A phenylalanine on a loop between helices is the landmark of this site on flagellar protein FliT from Methylophaga aminisulfidivorans. The binder is an 81-residue minibinder that meets it with two helices.

Target sequence: MTDKVILLRILKLTEQMLSAAEREEWVELAQLNDTRLQDIERAFPLTIGENSQQYQIVIAKIIEKNQSVEALCKQEHQSIKLELSHFNKSKKVASAYSEN

Starting binder: RRRRRRRRREEEEEEEEEEEEEEEEEILELIRFFKGIIARMKRSNPHNPRARKLYVILIWFALQILVTILLAAALKRLKKN

Folding the sequences together gives this model.
């Protein structure tokens, strides 16, 4: 009963995280993730009980949404990695110039 | 004879469930570890903020993967019941 409420809240937070990622609102996404991790730590490991099928449906939806969030996070990591590479090249050029 | 056979099978099922629950706990411990690393990195005042940003997002990405693994492990347990 209580675990189902927490799982549904985790699903809602995951959906909000996906929306934030799609809008490139990374600060909002990080805040939502912190809240979601608190709920995850409270609900897991799951106690297997009478509502197994209901829990399966909710968890499957969370996985689906979270994998979409994972993909968008991977794209952002690659974007930052590329940005850092360009910044380091500009810094190296500036440094060489100033040695004179 | 029949009672002994049923009891043994029940013990094997209970042992397997305990091992799978232990797996979830191990994944949770990893999640807590990486969460702690991110928190410490955010509090620090680094010499290279862009490099720190890259490491923070990488670890955060790893956290998302761990969440999926945790959920998949839990789903596997639920499908057995």
């Amino acid at each position: 009963m209580t675990d189902k409420v927490i799982l549904l809240r985790i699903l809602k937070l995951t959906e909000q995280m996906l929306s934030a990622a799609e809008r490139e609102e990374w600060v909002e996404l990080a805040q939502l993730n912190d809240t979601r991790l608190q709920d995850i730590e409270r609900a897991f490991p799951l106690t297997i009980g009478e509502n197994s099928q209901q829990y399966q449906i909710v968890i499957a939806k969370i996985i689906e949404k979270n994998q979409s969030v994972e993909a968008l996070c991977k794209q952002e990591h690659q974007s930052i990695k590329l940005e850092l590479s360009h910044f380091n090249k500009s810094k190296k050029v500036a440094s060489a110039y100033s040695e004179n | 004879r029949r009672r002994r056979r049923r009891r043994r099978r029940e013990e094997e099922e209970e042992e397997e469930e305990e091992e799978e629950e232990e797996e979830e706990e191990e994944i949770l411990e990893l999640i807590r570890f990486f969460k702690g690393i991110i928190a410490r990195m955010k509090r620090s005042n680094p010499h290279n903020p862009r490099a720190r940003k890259l490491y923070v997002i990488l670890i955060w990405f790893a956290l998302q993967i761990l969440v999926t693994i945790l959920l998949a492990a839990a789903l596997k347990r639920l499908k057995k019941n």

Every structure and binding outcome here is computed, and nothing is measured. Each variant is built on the best design so far, the incumbent, and compared with it. All changes are in the binder.

## Variant 1: E24R

Problem: E24, in the binder's first helix, rests on target P45 and hydrogen-bonds to the backbone of target L46. Which way does E24R move predicted binding?

Solution: Sharply downward. No reliable bound structure emerges. Arginine's extra length or positive charge may be a poor fit beside this loop.

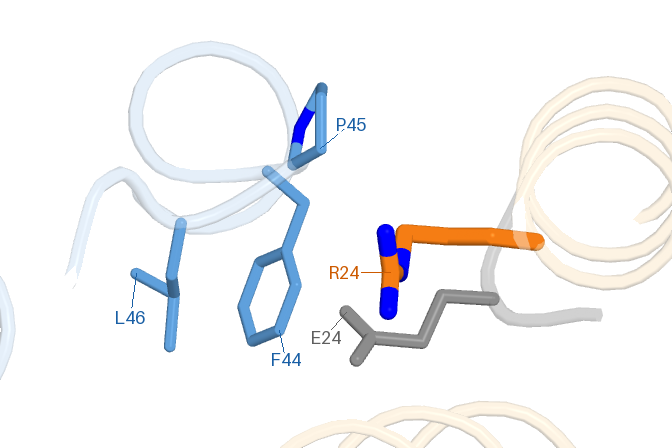
E24R near target F44, P45 and L46, with the old side chain gray, the new one orange and target residues blue. Dashes in these pictures mark polar contacts in a single prediction; the text counts only contacts that most of the models share.

## Variant 2: L28W and L54S

Problem: First-helix L28 touches target F44 and P45, while second-helix L54 touches target H77, I80, K81 and L84. Is L28W with L54S predicted to strengthen or weaken binding?

Solution: To weaken it. W28 lies against target I40 and E41, S54 keeps only I80, and binder E24 loses the loop. Tryptophan may displace the first helix, but either change could be responsible.

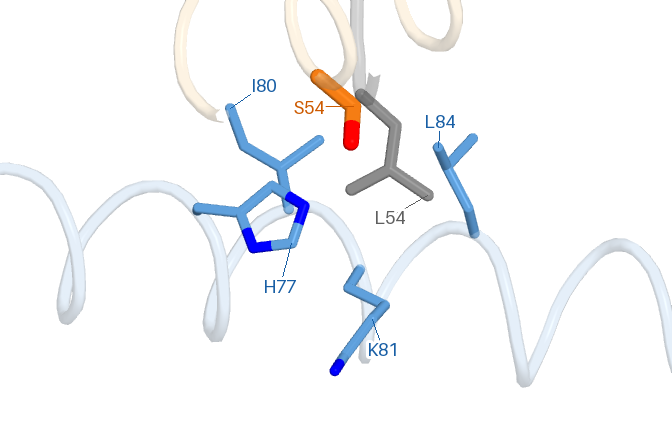
L54S beside target H77, I80, K81 and L84.

## Variant 3: L54A

Problem: L54 lies along target H77, I80, K81 and L84. Does L54A gain or lose predicted affinity?

Solution: It gains, and becomes the incumbent. A54 touches target I80 and makes a backbone hydrogen bond to H77, while binder W60 reaches target W26. Small, helix-favoring alanine may let the helices settle closer.

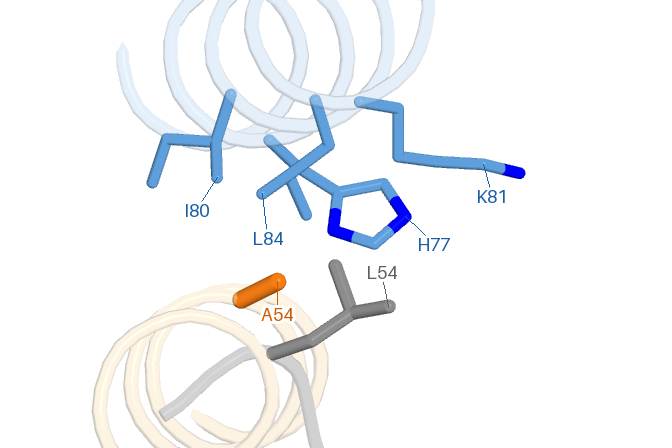
L54A beside target H77, I80, K81 and L84.

## Variant 4: K53Y and K79Q

Problem: On the binder's second helix, K53 touches target I80 and K79 grazes target Q56. Is K53Y with K79Q a stronger binder in the model?

Solution: No, it binds about as well, so neither change is kept. Y53 touches target W26 and I80 and hydrogen-bonds to E76, and Q79 rests on Q56. The added contacts bring no evident benefit.

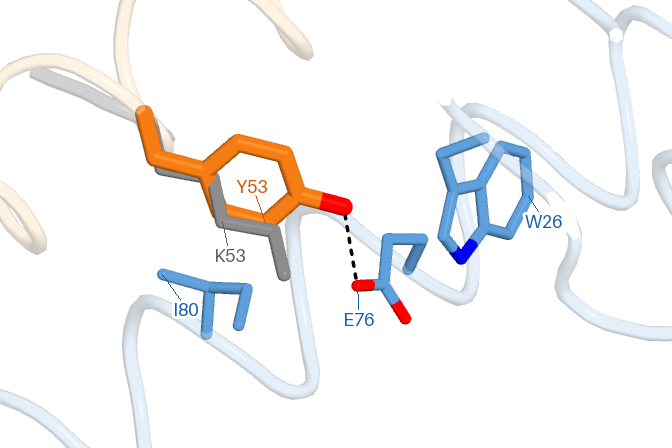
K53Y with target W26, E76 and I80.

## Variant 5: E25M and N81W

Problem: Binder E25 brushes target P45, and the terminal N81 touches target I48. In which direction do E25M and N81W shift computed binding?

Solution: Neither way. M25 settles on target P45, while W81 covers I48, G49 and S52 and hydrogen-bonds to the G49 backbone. Contacts at a potentially mobile chain end may be worth little.

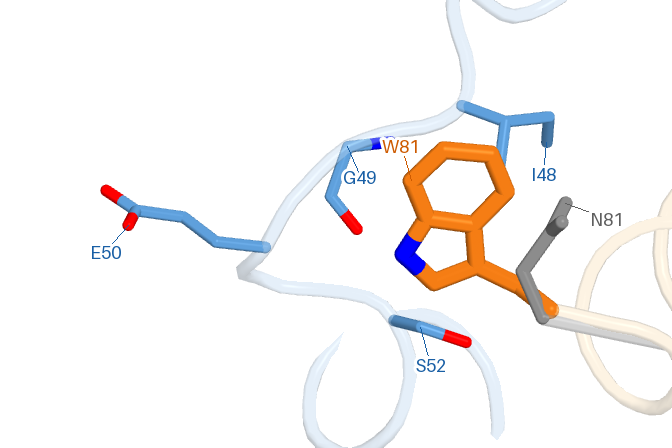
N81W with target I48, G49, E50 and S52.

## Variant 6: K79Q

Problem: Binder K79 makes only glancing contact with target Q56. Is K79Q alone expected to strengthen or weaken binding?

Solution: Neither. Q79 sits more fully against target Q56, but the lysine's charge seems dispensable at this edge.

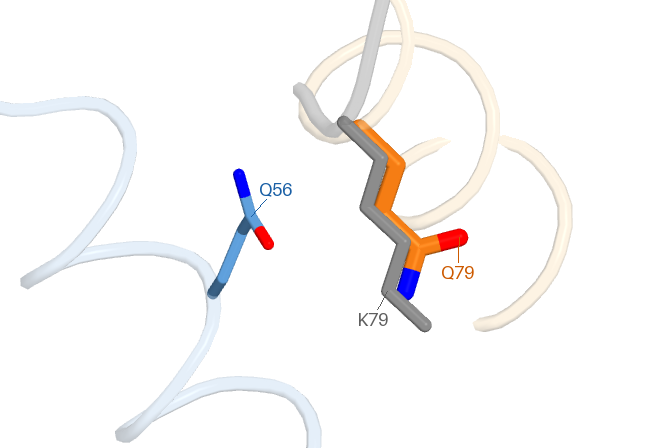
K79Q next to target Q56.

## Variant 7: E21L and R50K

Problem: Binder E21 skims target P45, while R50 forms a salt bridge with target E83 and touches L84. Do E21L and R50K gain or lose modelled affinity?

Solution: It is essentially unchanged. L21 rests on target P45, and K50 keeps L84 without the salt bridge. Binder E24 also loses its hydrogen bond. These losses may be minor, or offset by the leucine.

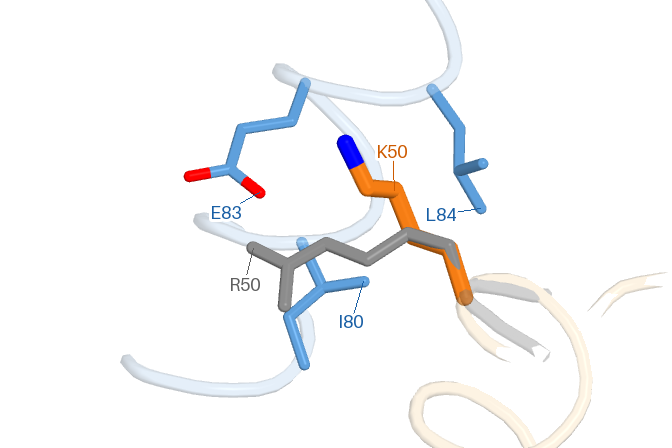
R50K with target I80, E83 and L84.

## Variant 8: K35L

Problem: First-helix K35 leans on target L37 and pairs its charge with target E41. Is K35L a stronger predicted binder?

Solution: No, a weaker one. L35 keeps target L37, and binder R32 takes over the salt bridge. However, binder L28, A54 and W60 each lose a contact, suggesting that lysine helps position the binder as a whole.

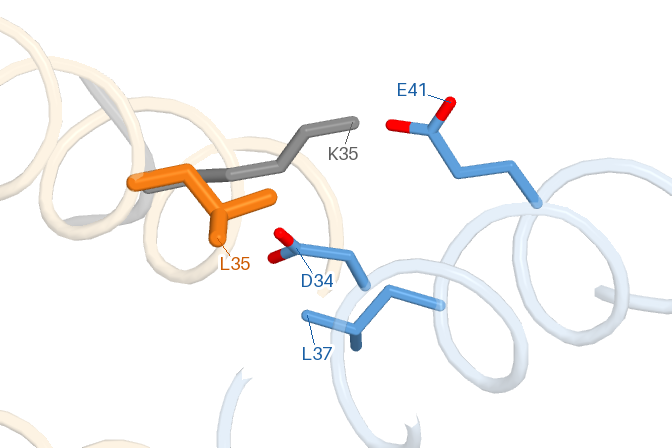
K35L near target D34, L37 and E41.

## Variant 9: E24D and R77G

Problem: Binder E24 and R77 both hydrogen-bond to the backbone of target L46, and touch target P45 and I48 respectively. Where do E24D and R77G take predicted binding?

Solution: Far downward, with no dependable pose. Aspartate may be too short to reach the loop, while glycine removes a side chain and tends to loosen helices. Their effects cannot be separated.

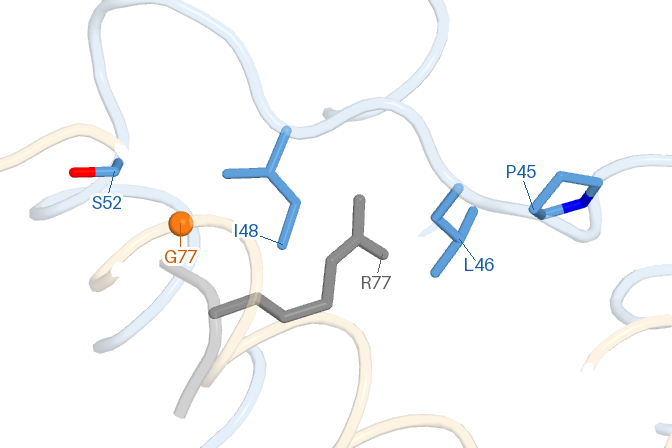
R77G near target P45, L46, I48 and S52.

## Variant 10: L63F and K79Q

Problem: Second-helix L63 lightly touches target N33 and L37, and K79 grazes target Q56. Is L63F with K79Q predicted to strengthen or weaken binding?

Solution: To weaken it. F63 presses on target N33 and L37, Q79 meets Q56, and binder L28, K35 and W60 lose contacts. Since K79Q alone is neutral, the bulkier ring is the likely cause.

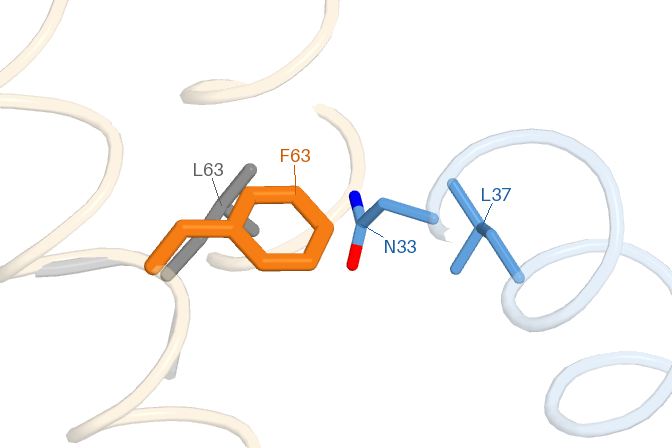
L63F beside target N33 and L37.

## Variant 11: K53Y

Problem: Binder K53 lies against target I80. Does K53Y alone gain or lose computed affinity?

Solution: Neither. Y53 keeps target I80 and hydrogen-bonds to E76. Both side chains offer a nonpolar body and a polar tip, which may make them interchangeable here.

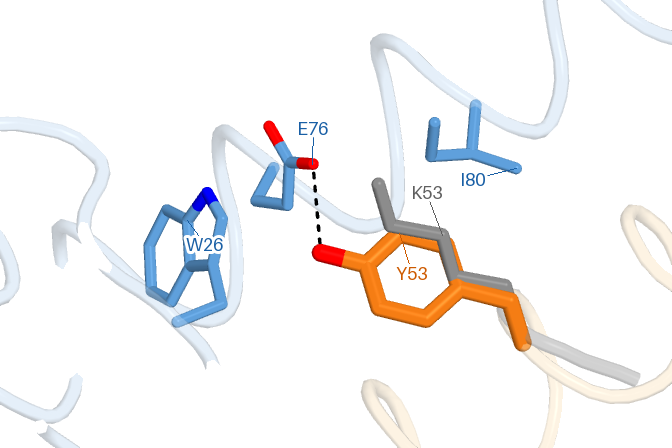
K53Y alone, with target W26, E76 and I80.

## Variant 12: V67W and T68S

Problem: In the middle of the second helix, V67 touches target I40, and T68 hydrogen-bonds to target N66 and E70. Is V67W with T68S expected to be a stronger binder?

Solution: No, a much weaker one. S68 keeps both hydrogen bonds, and W67 reaches target I10, R36, I40, I62 and N66. Binder E24, R50 and K53 lose contacts at opposite ends of the site. Tryptophan may wedge the partners apart, though serine could contribute.

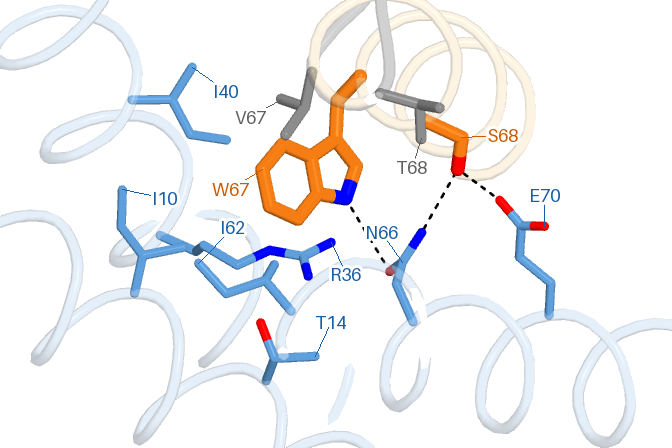
V67W and T68S among target I10, T14, R36, I40, I62, N66 and E70.

## Variant 13: K42L and F61M

Problem: Binder K42 brushes target D34, and F61 lies on target E70 and K74. Which way do K42L and F61M move modelled binding?

Solution: It stays about level. L42 has no lasting target contact, and M61 touches target C73 and K74, so a ring seems unnecessary there. The salt bridge from binder K35 disappears without a net cost.

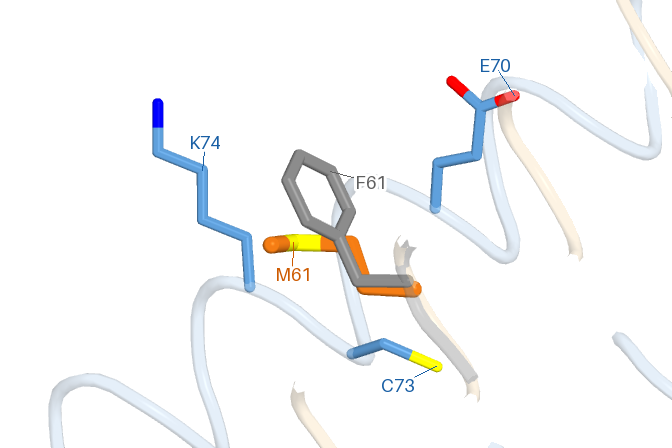
F61M with target E70, C73 and K74.

## Variant 14: R50N and I57S

Problem: Binder R50 pairs with target E83 and touches L84, while I57 sits on target C73, E76 and H77. Are R50N and I57S predicted to strengthen or weaken binding?

Solution: Neither. N50 retains target L84, and S57 hydrogen-bonds to H77. New polar contacts may compensate for lost packing.

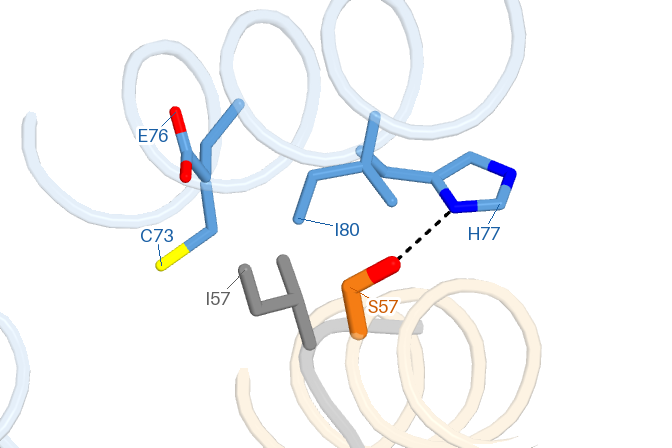
I57S near target C73, E76, H77 and I80.

## Variant 15: L71Y

Problem: Second-helix L71 nestles among target F44, I59, I62 and I63. Does L71Y gain or lose predicted affinity?

Solution: It loses a great deal. Y71 keeps target F44, I62 and I63 but gives up I59. This greasy pocket probably suits leucine better than a rigid ring with a hydroxyl to bury.

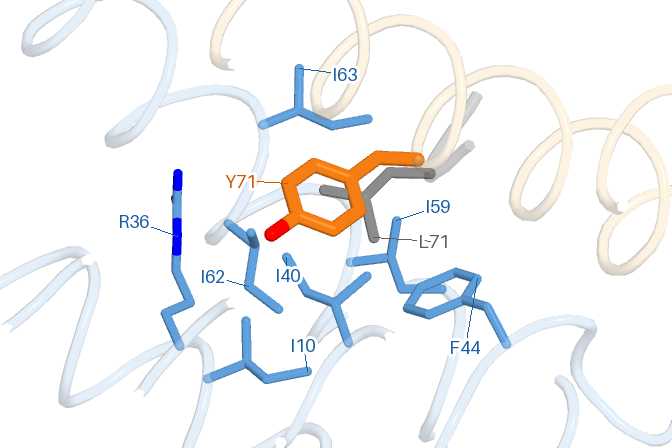
L71Y among target I10, R36, I40, F44, I59, I62 and I63.

## Variant 16: E24Q

Problem: Binder E24 touches target P45 and hydrogen-bonds to the L46 backbone. Is E24Q a stronger binder in the model?

Solution: No, it binds about as well. Q24 preserves both interactions, although binder L78 and N81 lose target I48. Set beside the arginine and aspartate variants, this suggests that length matters more than negative charge.

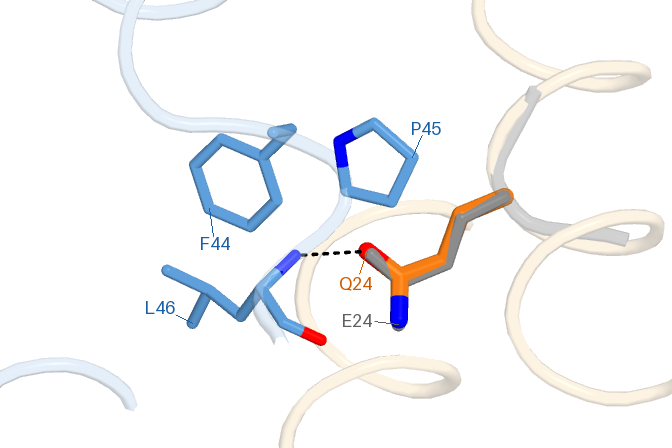
E24Q near target F44, P45 and L46.

## Variant 17: I57M and F61T

Problem: Binder I57 touches target C73, E76 and H77, and F61 touches target E70 and K74. In which direction do I57M and F61T shift predicted binding?

Solution: Upward, and this variant becomes the incumbent. M57 adds target W26 to its contacts, and T61 hydrogen-bonds to the K74 backbone. Binder K53 gains target W26 and a salt bridge to E76, while binder T68 loses its bond to E70. A flexible methionine beside a smaller neighbor may fit more snugly, but neither change is tested alone.

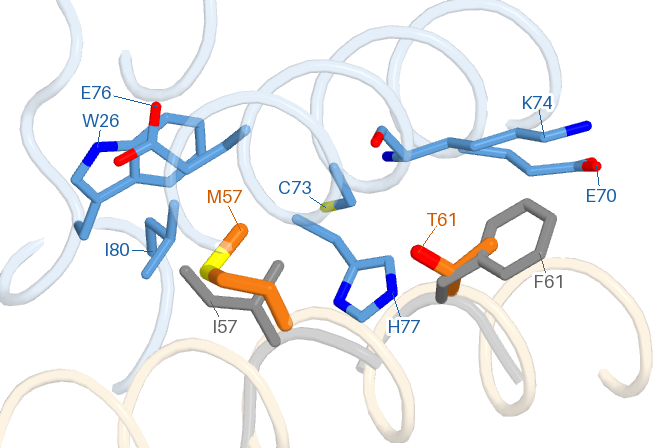
I57M and F61T with target W26, E70, C73, K74, E76, H77 and I80.

## Variant 18: L63Q

Problem: Binder L63 has only slight contact with target N33 and L37. Is L63Q expected to strengthen or weaken binding?

Solution: To weaken it greatly, leaving no credible pose. Such light contacts do not explain this. Given the phenylalanine result, leucine's size and nonpolar character may support the binder's own packing.

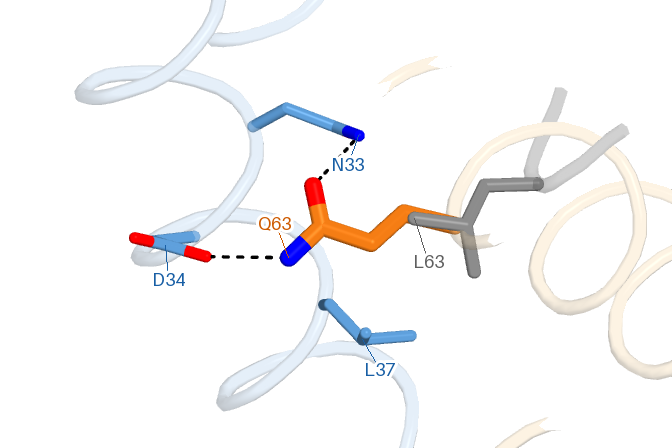
L63Q near target N33, D34 and L37.

## What this target wants

The best design carries L54A, I57M and F61T. It is predicted to bind far better than the start, with a confidently modelled interface.

Final binder: RRRRRRRRREEEEEEEEEEEEEEEEEILELIRFFKGIIARMKRSNPHNPRARKAYVMLIWTALQILVTILLAAALKRLKKN

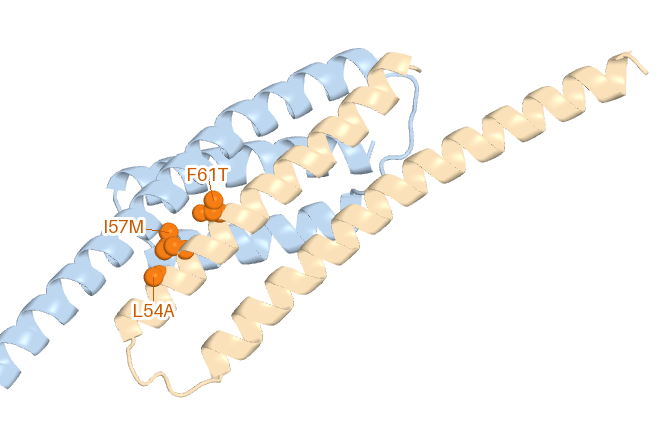
The final complex, with the target pale blue, the binder pale orange and side chains that differ from the start as orange spheres.

The predictions favor a compact, nonpolar center: binder L71 in the pocket by target F44, V67 on target I40, and leucine at binder position 63. At the target's loop, they favor glutamate or glutamine at binder position 24, with R77 and L28 retained, though those two are only changed in pairs. Lysine is preferred to leucine at binder position 35.

Along target C73 to I80, the predictions favor binder A54 and the pairing of M57 with T61. Binder positions 21, 25, 42, 50, 53, 79 and 81 tolerate the changes tried without a clear gain.

The changes to avoid, on these predictions, are large rings at binder positions 63 and 71, and probably 28 and 67, along with glutamine at 63 and arginine at 24. Fit appears to matter more than additional contacts.